# Designing a minibinder against UPF0102 protein A3F80_05170

Target, UPF0102 protein A3F80_05170 from unclassified Candidatus Melainabacteria: MGELIQSTRKKGSQSEKIAFDYLTKNNFSILNQNWRSGKYGEIDIIATDNSSGKLVFIEVKSRSTSTDDAKELVTKNKQRQLYKLAKSYLYLNGKENCSCRFDVIAIRINKEGNKLEHIRNAFYK

Starting minibinder, 67 residues: DEEEEEEEEARESPEVNARIREAIREMLADNGLTVADLMKSRNPKLRRHYRELAREEVEAEEAQQQQ

The two are predicted to dock like this:
């Protein structure tokens, strides 16, 4: 249970808080955080984009200090998983025909501060 | 649809079917729902959806155990 493990957990939790704050400041209404379906998986944030009325399923990615571009922020397997989780949410809430989209929020945390990139309509346009 | 689901259950082992049912219960419980709620749903696609998800979860668990 080293200092490194705690530091990594803190950065992950910090990324989710940063994404939450960003969304609320940018005209989103948060509906759920960490919406889970058994062991199958979870959706990090579900929100309404009040600018368009669209339901948005959001994956938050925490990055280290690497300078490499994210070549694949969300794998094809993860995209398929998120799609099926989103269907579960839509079915349970009677929103099968609702306009929706998938976004990614990538956050890099380093000694000099945080950098946030919000990628709208990241997949399944 | 209901008939196709019954045929699939009959072809699979009792152990696999039990794991699928347990996975569905867990998925529904996370949302405050029961299997009875699922069976009463007016949306017939909901049962197929959850069975598909549960089967994928069971298959993923078996693949991981072989590693």
């Amino acid at each position: 249970m080293g200092e490194l493990i705690q530091s990594t957990r803190k950065k992950g939790s910090q990324s989710e808080k940063i994404a939450f704050d960003y969304l609320t400041k940018n005209n989103f209404s948060i509906l759920n955080q960490n919406w889970r379906s058994g062991k199958y998986g979870e959706i990090d944030i579900i929100a309404t984009d009040n600018s368009s009325g669209k339901l948005v399923f959001i994956e938050v990615k925490s990055r280290s200090t690497s300078t490499d571009d994210a070549k694949e922020l969300v794998t094809k397997n993860k995209q398929r998983q998120l799609y099926k989780l989103a269907k579960s949410y839509l079915y349970l809430n009677g929103k099968e025909n609702c306009s929706c989209r998938f976004d990614v929020i990538a956050i890099r945390i380093n000694k000099e501060g945080n950098k946030l990139e919000h990628i709208r309509n990241a997949f399944y346009k | 649809d209901e008939e196709e689901e019954e045929e699939e259950e009959a072809r699979e082992s009792p152990e696999v079917n039990a794991r699928i049912r347990e996975a569905i219960r867990e998925m529904l419980a996370d949302n405050g729902l029961t299997v009875a709620d699922l069976m009463k749903s007016r949306n017939p696609k909901l049962r197929r959806h959850y069975r598909e998800l549960a089967r994928e979860e069971v298959e993923a668990e078996e693949a991981q155990q072989q590693q």

The site on the target has two parts: a strand-and-loop segment from Trp35 to Tyr40, and a helix presenting Arg80, Lys84, Leu85, Lys87, Ser88, Tyr91 and Leu92, with Glu96 in the loop beyond. Binder helix 2 lies mainly against the first part, while binder helix 4 follows the target helix and also reaches target Lys39 and Tyr40.

All structures and binding effects described here are computed, not measured. Each variant is made from, and compared with, the best design so far, called the reference. Replacements are always in the binder.

## Between target Tyr40 and Lys84

The first variant is Leu53→Met, at a helix 4 position that rests against target Tyr40 and Lys84. Predicted affinity increases, and Met53 is carried forward. Methionine has the same partners, while binder Glu57 loses a hydrogen bond to the backbone of target Lys39, so the contacts do not explain the gain.

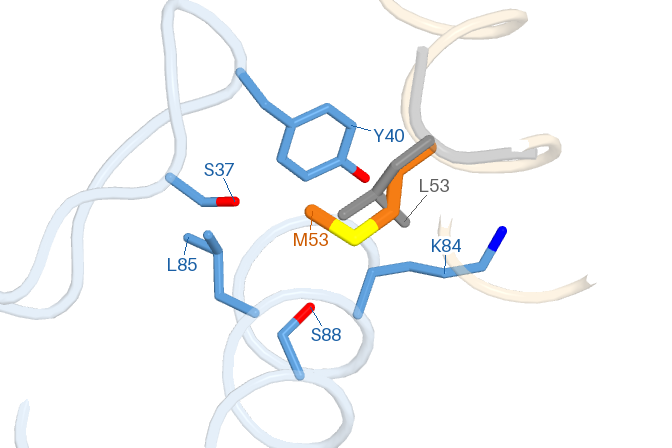
Leu53→Met near target Tyr40 and Lys84, with the old side chain gray, the new one orange and target residues blue. These views use one predicted model apiece and draw its polar contacts as dashes; a bond that most other predictions lack is treated as absent in the text.

Next, Ala18→Phe, Lys40→Pro and Ala63→Glu, at positions without steady target contact, accompany Met53→Leu beside target Tyr40 and Lys84. The predicted effect is strongly negative. Leucine keeps both partners, and the other three remain off the interface. Proline may disturb binder helix 3, but its effect is not isolated.

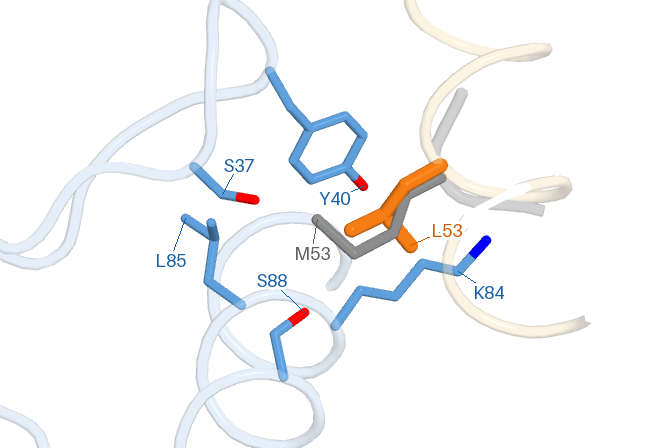
Met53→Leu among target Tyr40, Lys84 and Leu85.

## The target strand at Trp35

Asn31→Gln lengthens a helix 2 amide that hydrogen-bonds to target Trp35 and lies against both Trp35 and Leu92. This variant outperforms the reference in silico and takes its place. Glutamine keeps those contacts and adds a hydrogen bond to the backbone of target Arg36. The extra reach probably accounts for the gain, even though binder Tyr50 eases away from target Leu92.

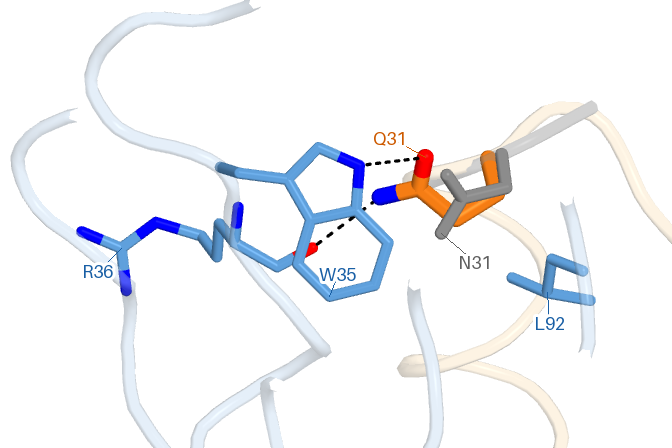
Asn31→Gln beside target Trp35, Arg36 and Leu92.

## The target's lysines and helix face

Glu61→Gln removes the charge from a helix 4 residue that only grazes target Lys39. Predicted affinity is essentially unchanged, and the reference stays. Gln61 has no lasting contact. Elsewhere, binder Glu26 pairs with target Lys39 and binder Tyr50 returns to target Leu92, without net benefit.

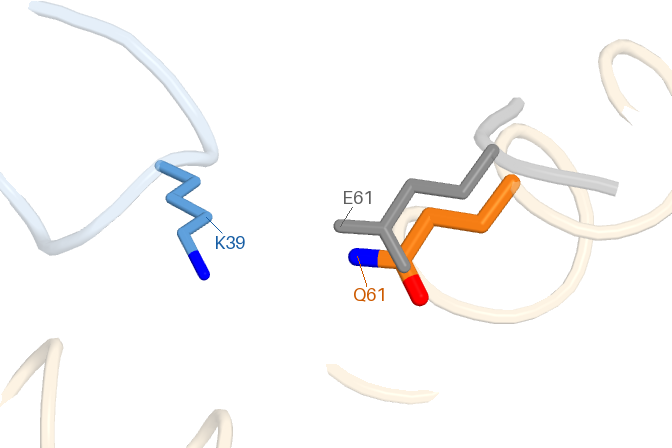
Glu61→Gln near target Lys39.

Glu52→Leu replaces a helix 4 glutamate that forms a salt bridge with target Lys84. The predicted effect is neutral, and Glu52 remains. Leucine finds no steady partner, so the bridge seems dispensable, perhaps because binder Glu56 pairs with the same lysine.

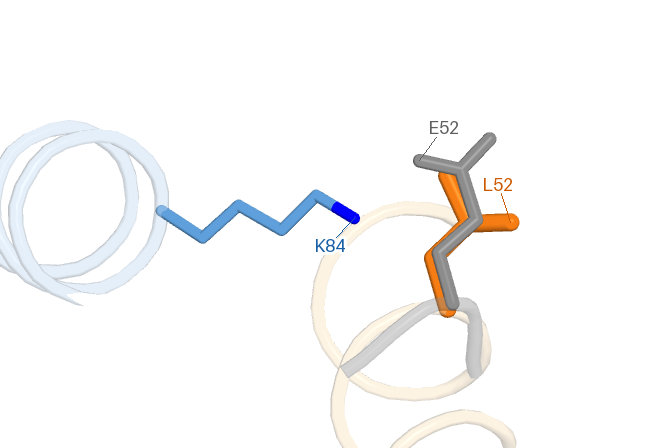
Glu52→Leu near target Lys84.

One variant combines Glu26→Ala, Leu46→Phe, Tyr50→Phe and Glu57→Asp. Beforehand, Glu26 brushes target Gly38 and Lys39, Leu46 rests on target Tyr91, Tyr50 skims target Ser37, Ser88 and Leu92, and Glu57 touches target Lys39 while hydrogen-bonding to the Tyr40 backbone. Predicted affinity decreases. Both phenylalanines settle against target Leu92, but Asp57 meets target Tyr40 without the backbone bond. Added aromatic contact is apparently not enough to make this set pay, and no single replacement can be blamed.

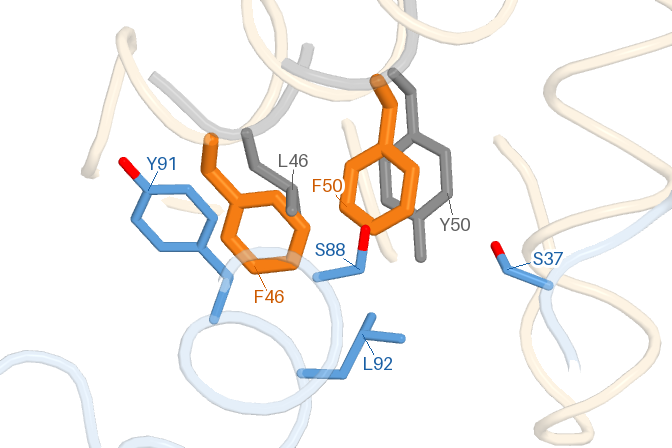
Tyr50→Phe and Leu46→Phe by target Ser88, Tyr91 and Leu92.

Glu61→Tyr puts a ring where glutamate is just within reach of target Lys39. The variant matches the reference in silico and is not adopted. Tyrosine, like glutamine, makes no steady contact, which suggests that position 61 is peripheral.

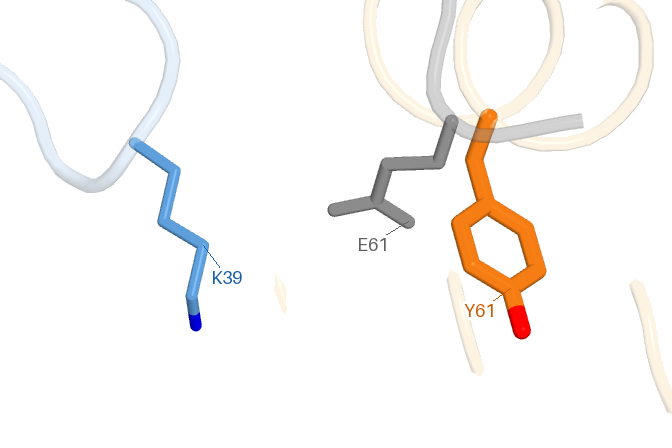
Glu61→Tyr near target Lys39.

His49→Phe changes a helix 4 residue nestled among target Lys84, Lys87, Ser88 and Tyr91, with hydrogen bonds to the Ser88 side chain and the backbone of Lys84 and Ser88. The replacement is expected to reduce affinity greatly. Phenylalanine still touches the two lysines and the tyrosine, but loses the serine and all of these hydrogen bonds. The spot appears to need histidine's polar ring nitrogens, which a larger, purely hydrocarbon ring cannot supply.

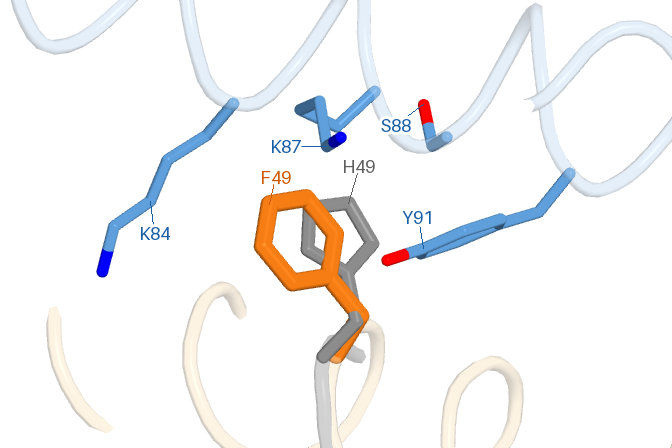
His49→Phe among target Lys84, Lys87, Ser88 and Tyr91.

## The target segment from Trp35 to Tyr40

Asp30→Leu alters a helix 2 residue that leans on target Arg36 and hydrogen-bonds to the backbone of target Gly38. The predicted effect is negative. Leucine spreads over target Arg36, Ser37 and Gly38 but cannot form the hydrogen bond, and the wider contact probably fails to compensate.

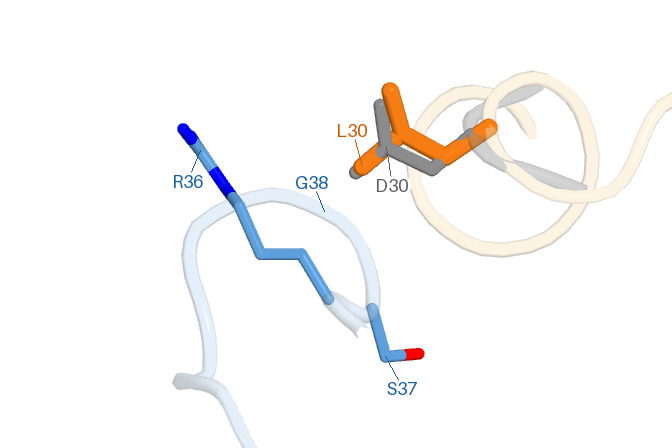
Asp30→Leu alongside target Arg36, Ser37 and Gly38.

Glu26→Tyr, Asp30→Gln, Lys45→Pro and Glu61→Asp come together. Asp30 holds target Arg36 and Gly38, whereas the others make only faint contact: Glu26 with target Gly38 and Lys39, Lys45 with target Tyr91, and Glu61 with target Lys39. Predicted affinity decreases sharply. Yet Gln30 keeps the backbone bond, Tyr26 rests on target Gly38, and Asp61 forms a salt bridge with target Lys39. These contacts leave the loss unexplained; strain from proline in binder helix 4 is one possibility.

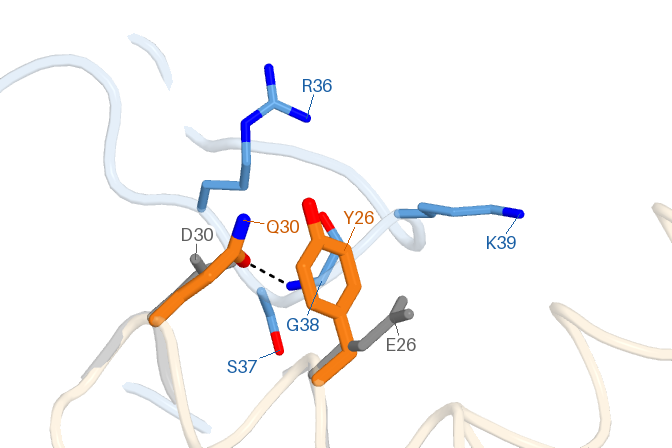
Asp30→Gln and Glu26→Tyr along target Arg36 to Lys39.

Gln31→Glu substitutes an acid for the amide that contacts target Trp35, Leu92 and the Arg36 backbone. It underperforms in silico. Glutamate keeps the first two partners but loses the backbone hydrogen bond, plausibly because a carboxylate cannot donate to a carbonyl. Binder Asp30 and Leu33 also lose their packing against target Arg36 and Leu92, respectively.

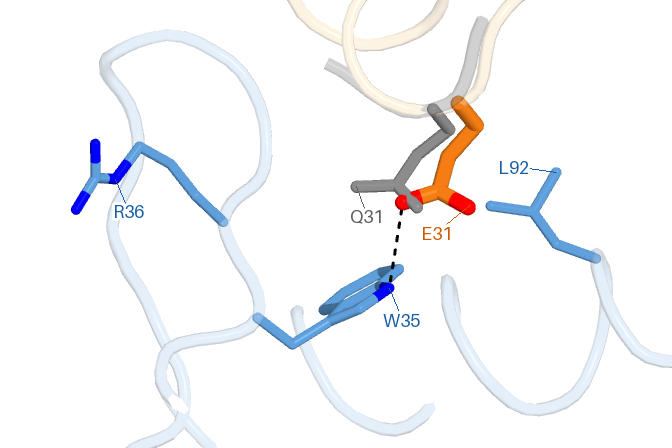
Gln31→Glu beside target Trp35, Arg36 and Leu92.

Glu57→Leu replaces the helix 4 acid that lies against target Lys39 and bonds to the backbone of target Tyr40. This is expected to enhance affinity, and Leu57 joins the reference. Leucine retains the lysine contact without the hydrogen bond. Binder Tyr50 regains target Leu92, while binder Glu52 loses its salt bridge. A nonpolar, helix-favoring residue may suit the hydrocarbon stem of the lysine.

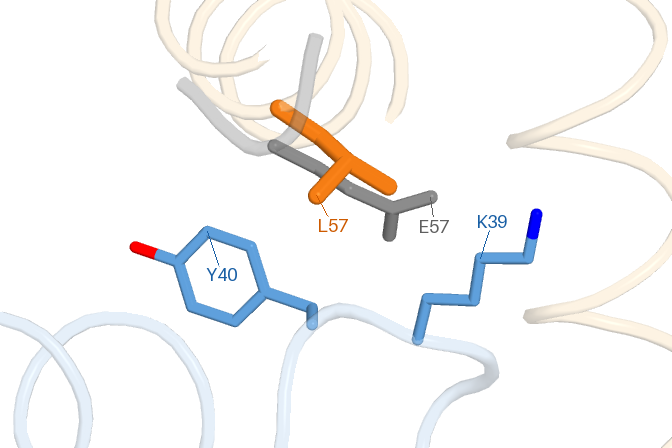
Glu57→Leu next to target Lys39 and Tyr40.

## Around target Tyr91 and Leu92

Glu8→Leu and Ser41→Met, both at positions without steady contact, are combined with Asn43→His, in a binder loop that hydrogen-bonds to target Glu96. The predicted effect is positive, and all three are kept. Histidine preserves that bond and also rests on target Tyr91. Met41 lightly touches target Leu92, on which binder Leu33 and Tyr50 no longer pack. The new ring contact may contribute, but the credit belongs to the set.

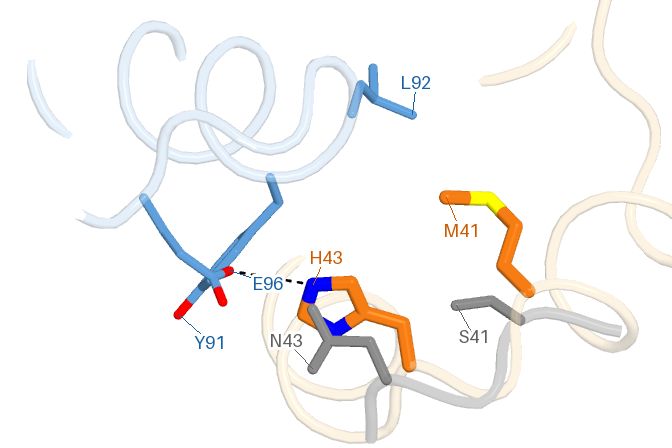
Asn43→His and Ser41→Met near target Tyr91, Leu92 and Glu96.

Another variant carries Ala23→Leu, Arg48→Leu, Tyr50→Leu and Gln64→Ala. Of the old residues only Tyr50 reaches the target, brushing its Ser37 and Leu92. Predicted affinity increases, making this the reference. Leu23 grazes target Lys39, Leu50 grazes target Ser88, and the other two have no steady partner.

Elsewhere, binder Glu26 and Glu52 gain salt bridges to target Lys39 and Lys84, respectively. However, binder Arg19 approaches the like charge of target Lys39, binder Met27 leaves target Tyr40, and binder His49 loses its bond to the target Ser88 backbone. These mixed shifts point to no single cause.

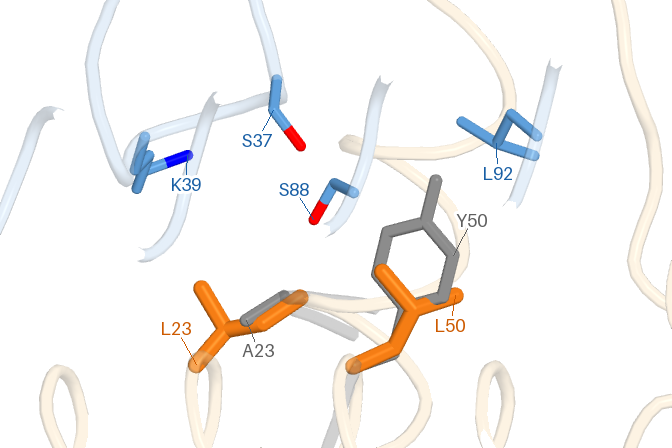
Tyr50→Leu and Ala23→Leu with target Ser37, Lys39, Ser88 and Leu92.

## The target's Gly38 loop and the patch around Lys84

Met27→Ser, Asp30→Glu and Lys45→Val change residues that sit against target Ser37, Arg36 and Tyr91, respectively, with Asp30 also bonded to the target Gly38 backbone. The combination underperforms in silico. Ser27 and Val45 keep their partners, while Glu30 keeps the hydrogen bond but lets go of target Arg36. That loss could matter, as could the weaker helix preference of serine and valine.

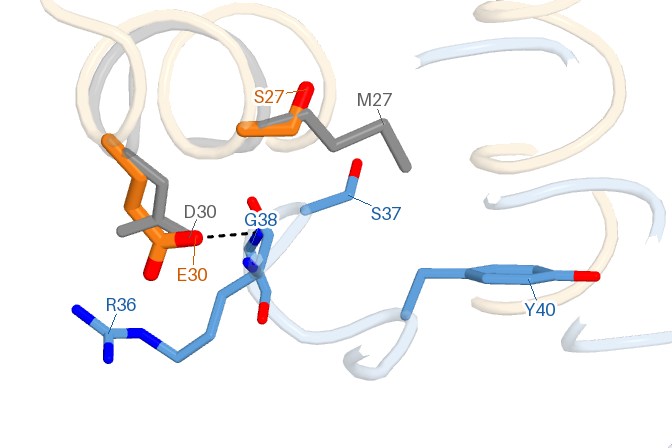
Asp30→Glu and Met27→Ser by target Arg36, Ser37, Gly38 and Tyr40.

Met53→Leu, now alone, restores the starting residue where methionine touches target Tyr40 and Lys84. Predicted affinity holds level, so Met53 stays. Leucine has the same partners, and binder His49 recovers its bond to the target Ser88 backbone. Methionine's earlier advantage seems to depend on the surrounding sequence, and the large loss in the variant containing Lys40→Pro probably did not come from leucine alone.

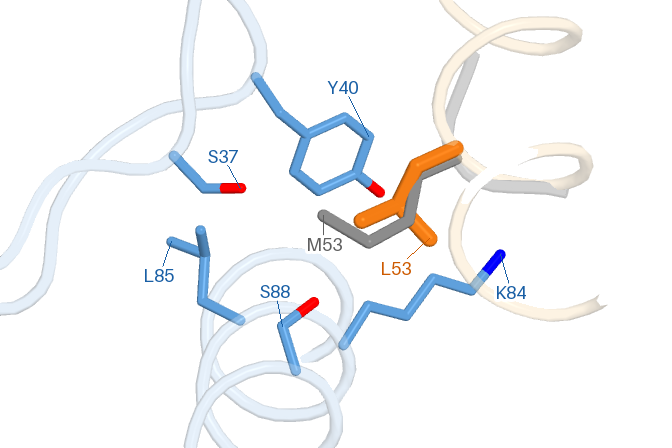
Met53→Leu among target Tyr40, Lys84 and Ser88.

Asp30→Asn, Glu52→Lys, Met53→Gln and Glu56→Leu are made together. In the reference, Asp30 engages target Arg36 and Gly38, Glu52 pairs with target Lys84, and Met53 touches target Tyr40 and Lys84. Glu56 hydrogen-bonds to target Tyr40 and forms salt bridges with target Arg80 and Lys84. The predicted effect is severely negative. The binder cannot be placed reliably on the target, so its new contacts are unknown. Removing three acids and adding a lysine opposite a basic surface is a likely cause, though the individual effects cannot be separated.

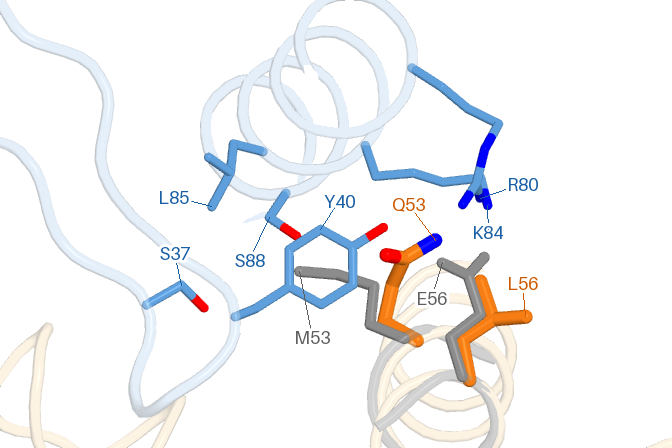
Met53→Gln and Glu56→Leu, laid onto the reference's pose, near target Tyr40, Arg80 and Lys84.

Glu26→Asp shortens the helix 2 acid that forms a salt bridge with target Lys39. No appreciable change in affinity is expected, and Glu26 is retained. Aspartate loses the bridge and merely skims target Gly38, suggesting that this charge pair adds little.

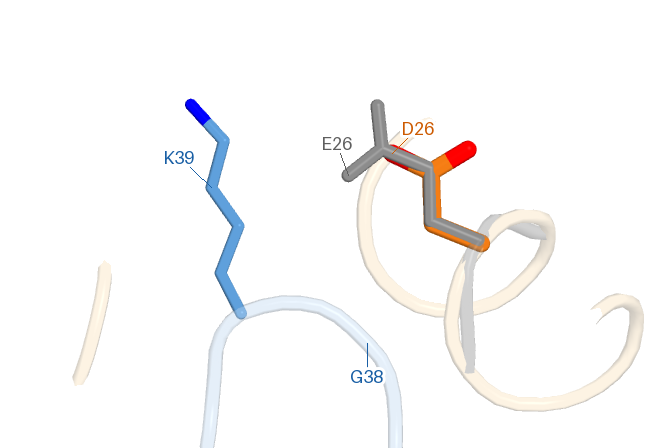
Glu26→Asp near target Gly38 and Lys39.

## The interface as a whole

The best design overall: DEEEEEELEARESPEVNARIRELIREMLADQGLTVADLMKMRHPKLRLHLREMARELVEAEEAAQQQ

It carries Glu8→Leu, Ala23→Leu, Asn31→Gln, Ser41→Met, Asn43→His, Arg48→Leu, Tyr50→Leu, Leu53→Met, Glu57→Leu and Gln64→Ala. It far outperforms the starting design in silico, and its interface is predicted with confidence.

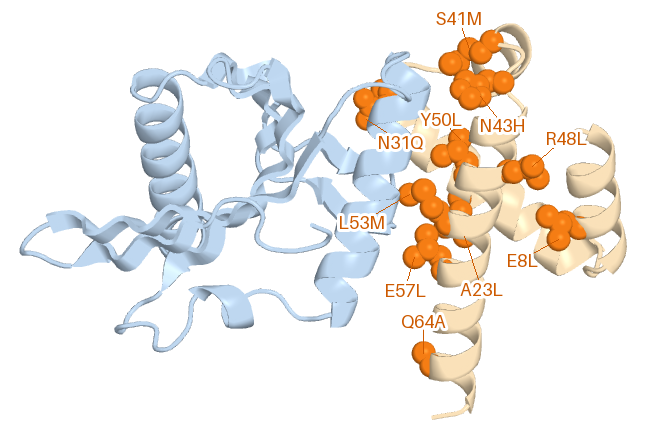
The final complex, with the target pale blue, the binder pale orange and side chains that differ from the start as orange spheres.

The predictions favor well-placed polar groups that reach the target's backbone. Single replacements support three such binder residues: His49 against target Lys84 and Ser88, Gln31 as a long neutral amide beside target Trp35 and Arg36, and Asp30 as a short acceptor for target Gly38.

Around these, they favor nonpolar side chains: leucine at binder position 57 against target Lys39 and Tyr40, and methionine at 53, where leucine does about as well in the final design. Binder His43, at target Tyr91 and Glu96, and Met41, on target Leu92, are supported only as part of a group, as are Leu23 and Leu50. An acid at binder position 56 looks well suited to target Arg80 and Lys84, although it is never varied alone. The salt bridges from binder positions 26 and 52 each appear dispensable, and position 61 tolerates glutamine or tyrosine.

The predictions argue against nonpolar replacements at binder positions 30 and 49, and against an acid at 31. Less directly, they also warn against placing proline in the binder's helices or stripping several acids from the face that meets this basic site.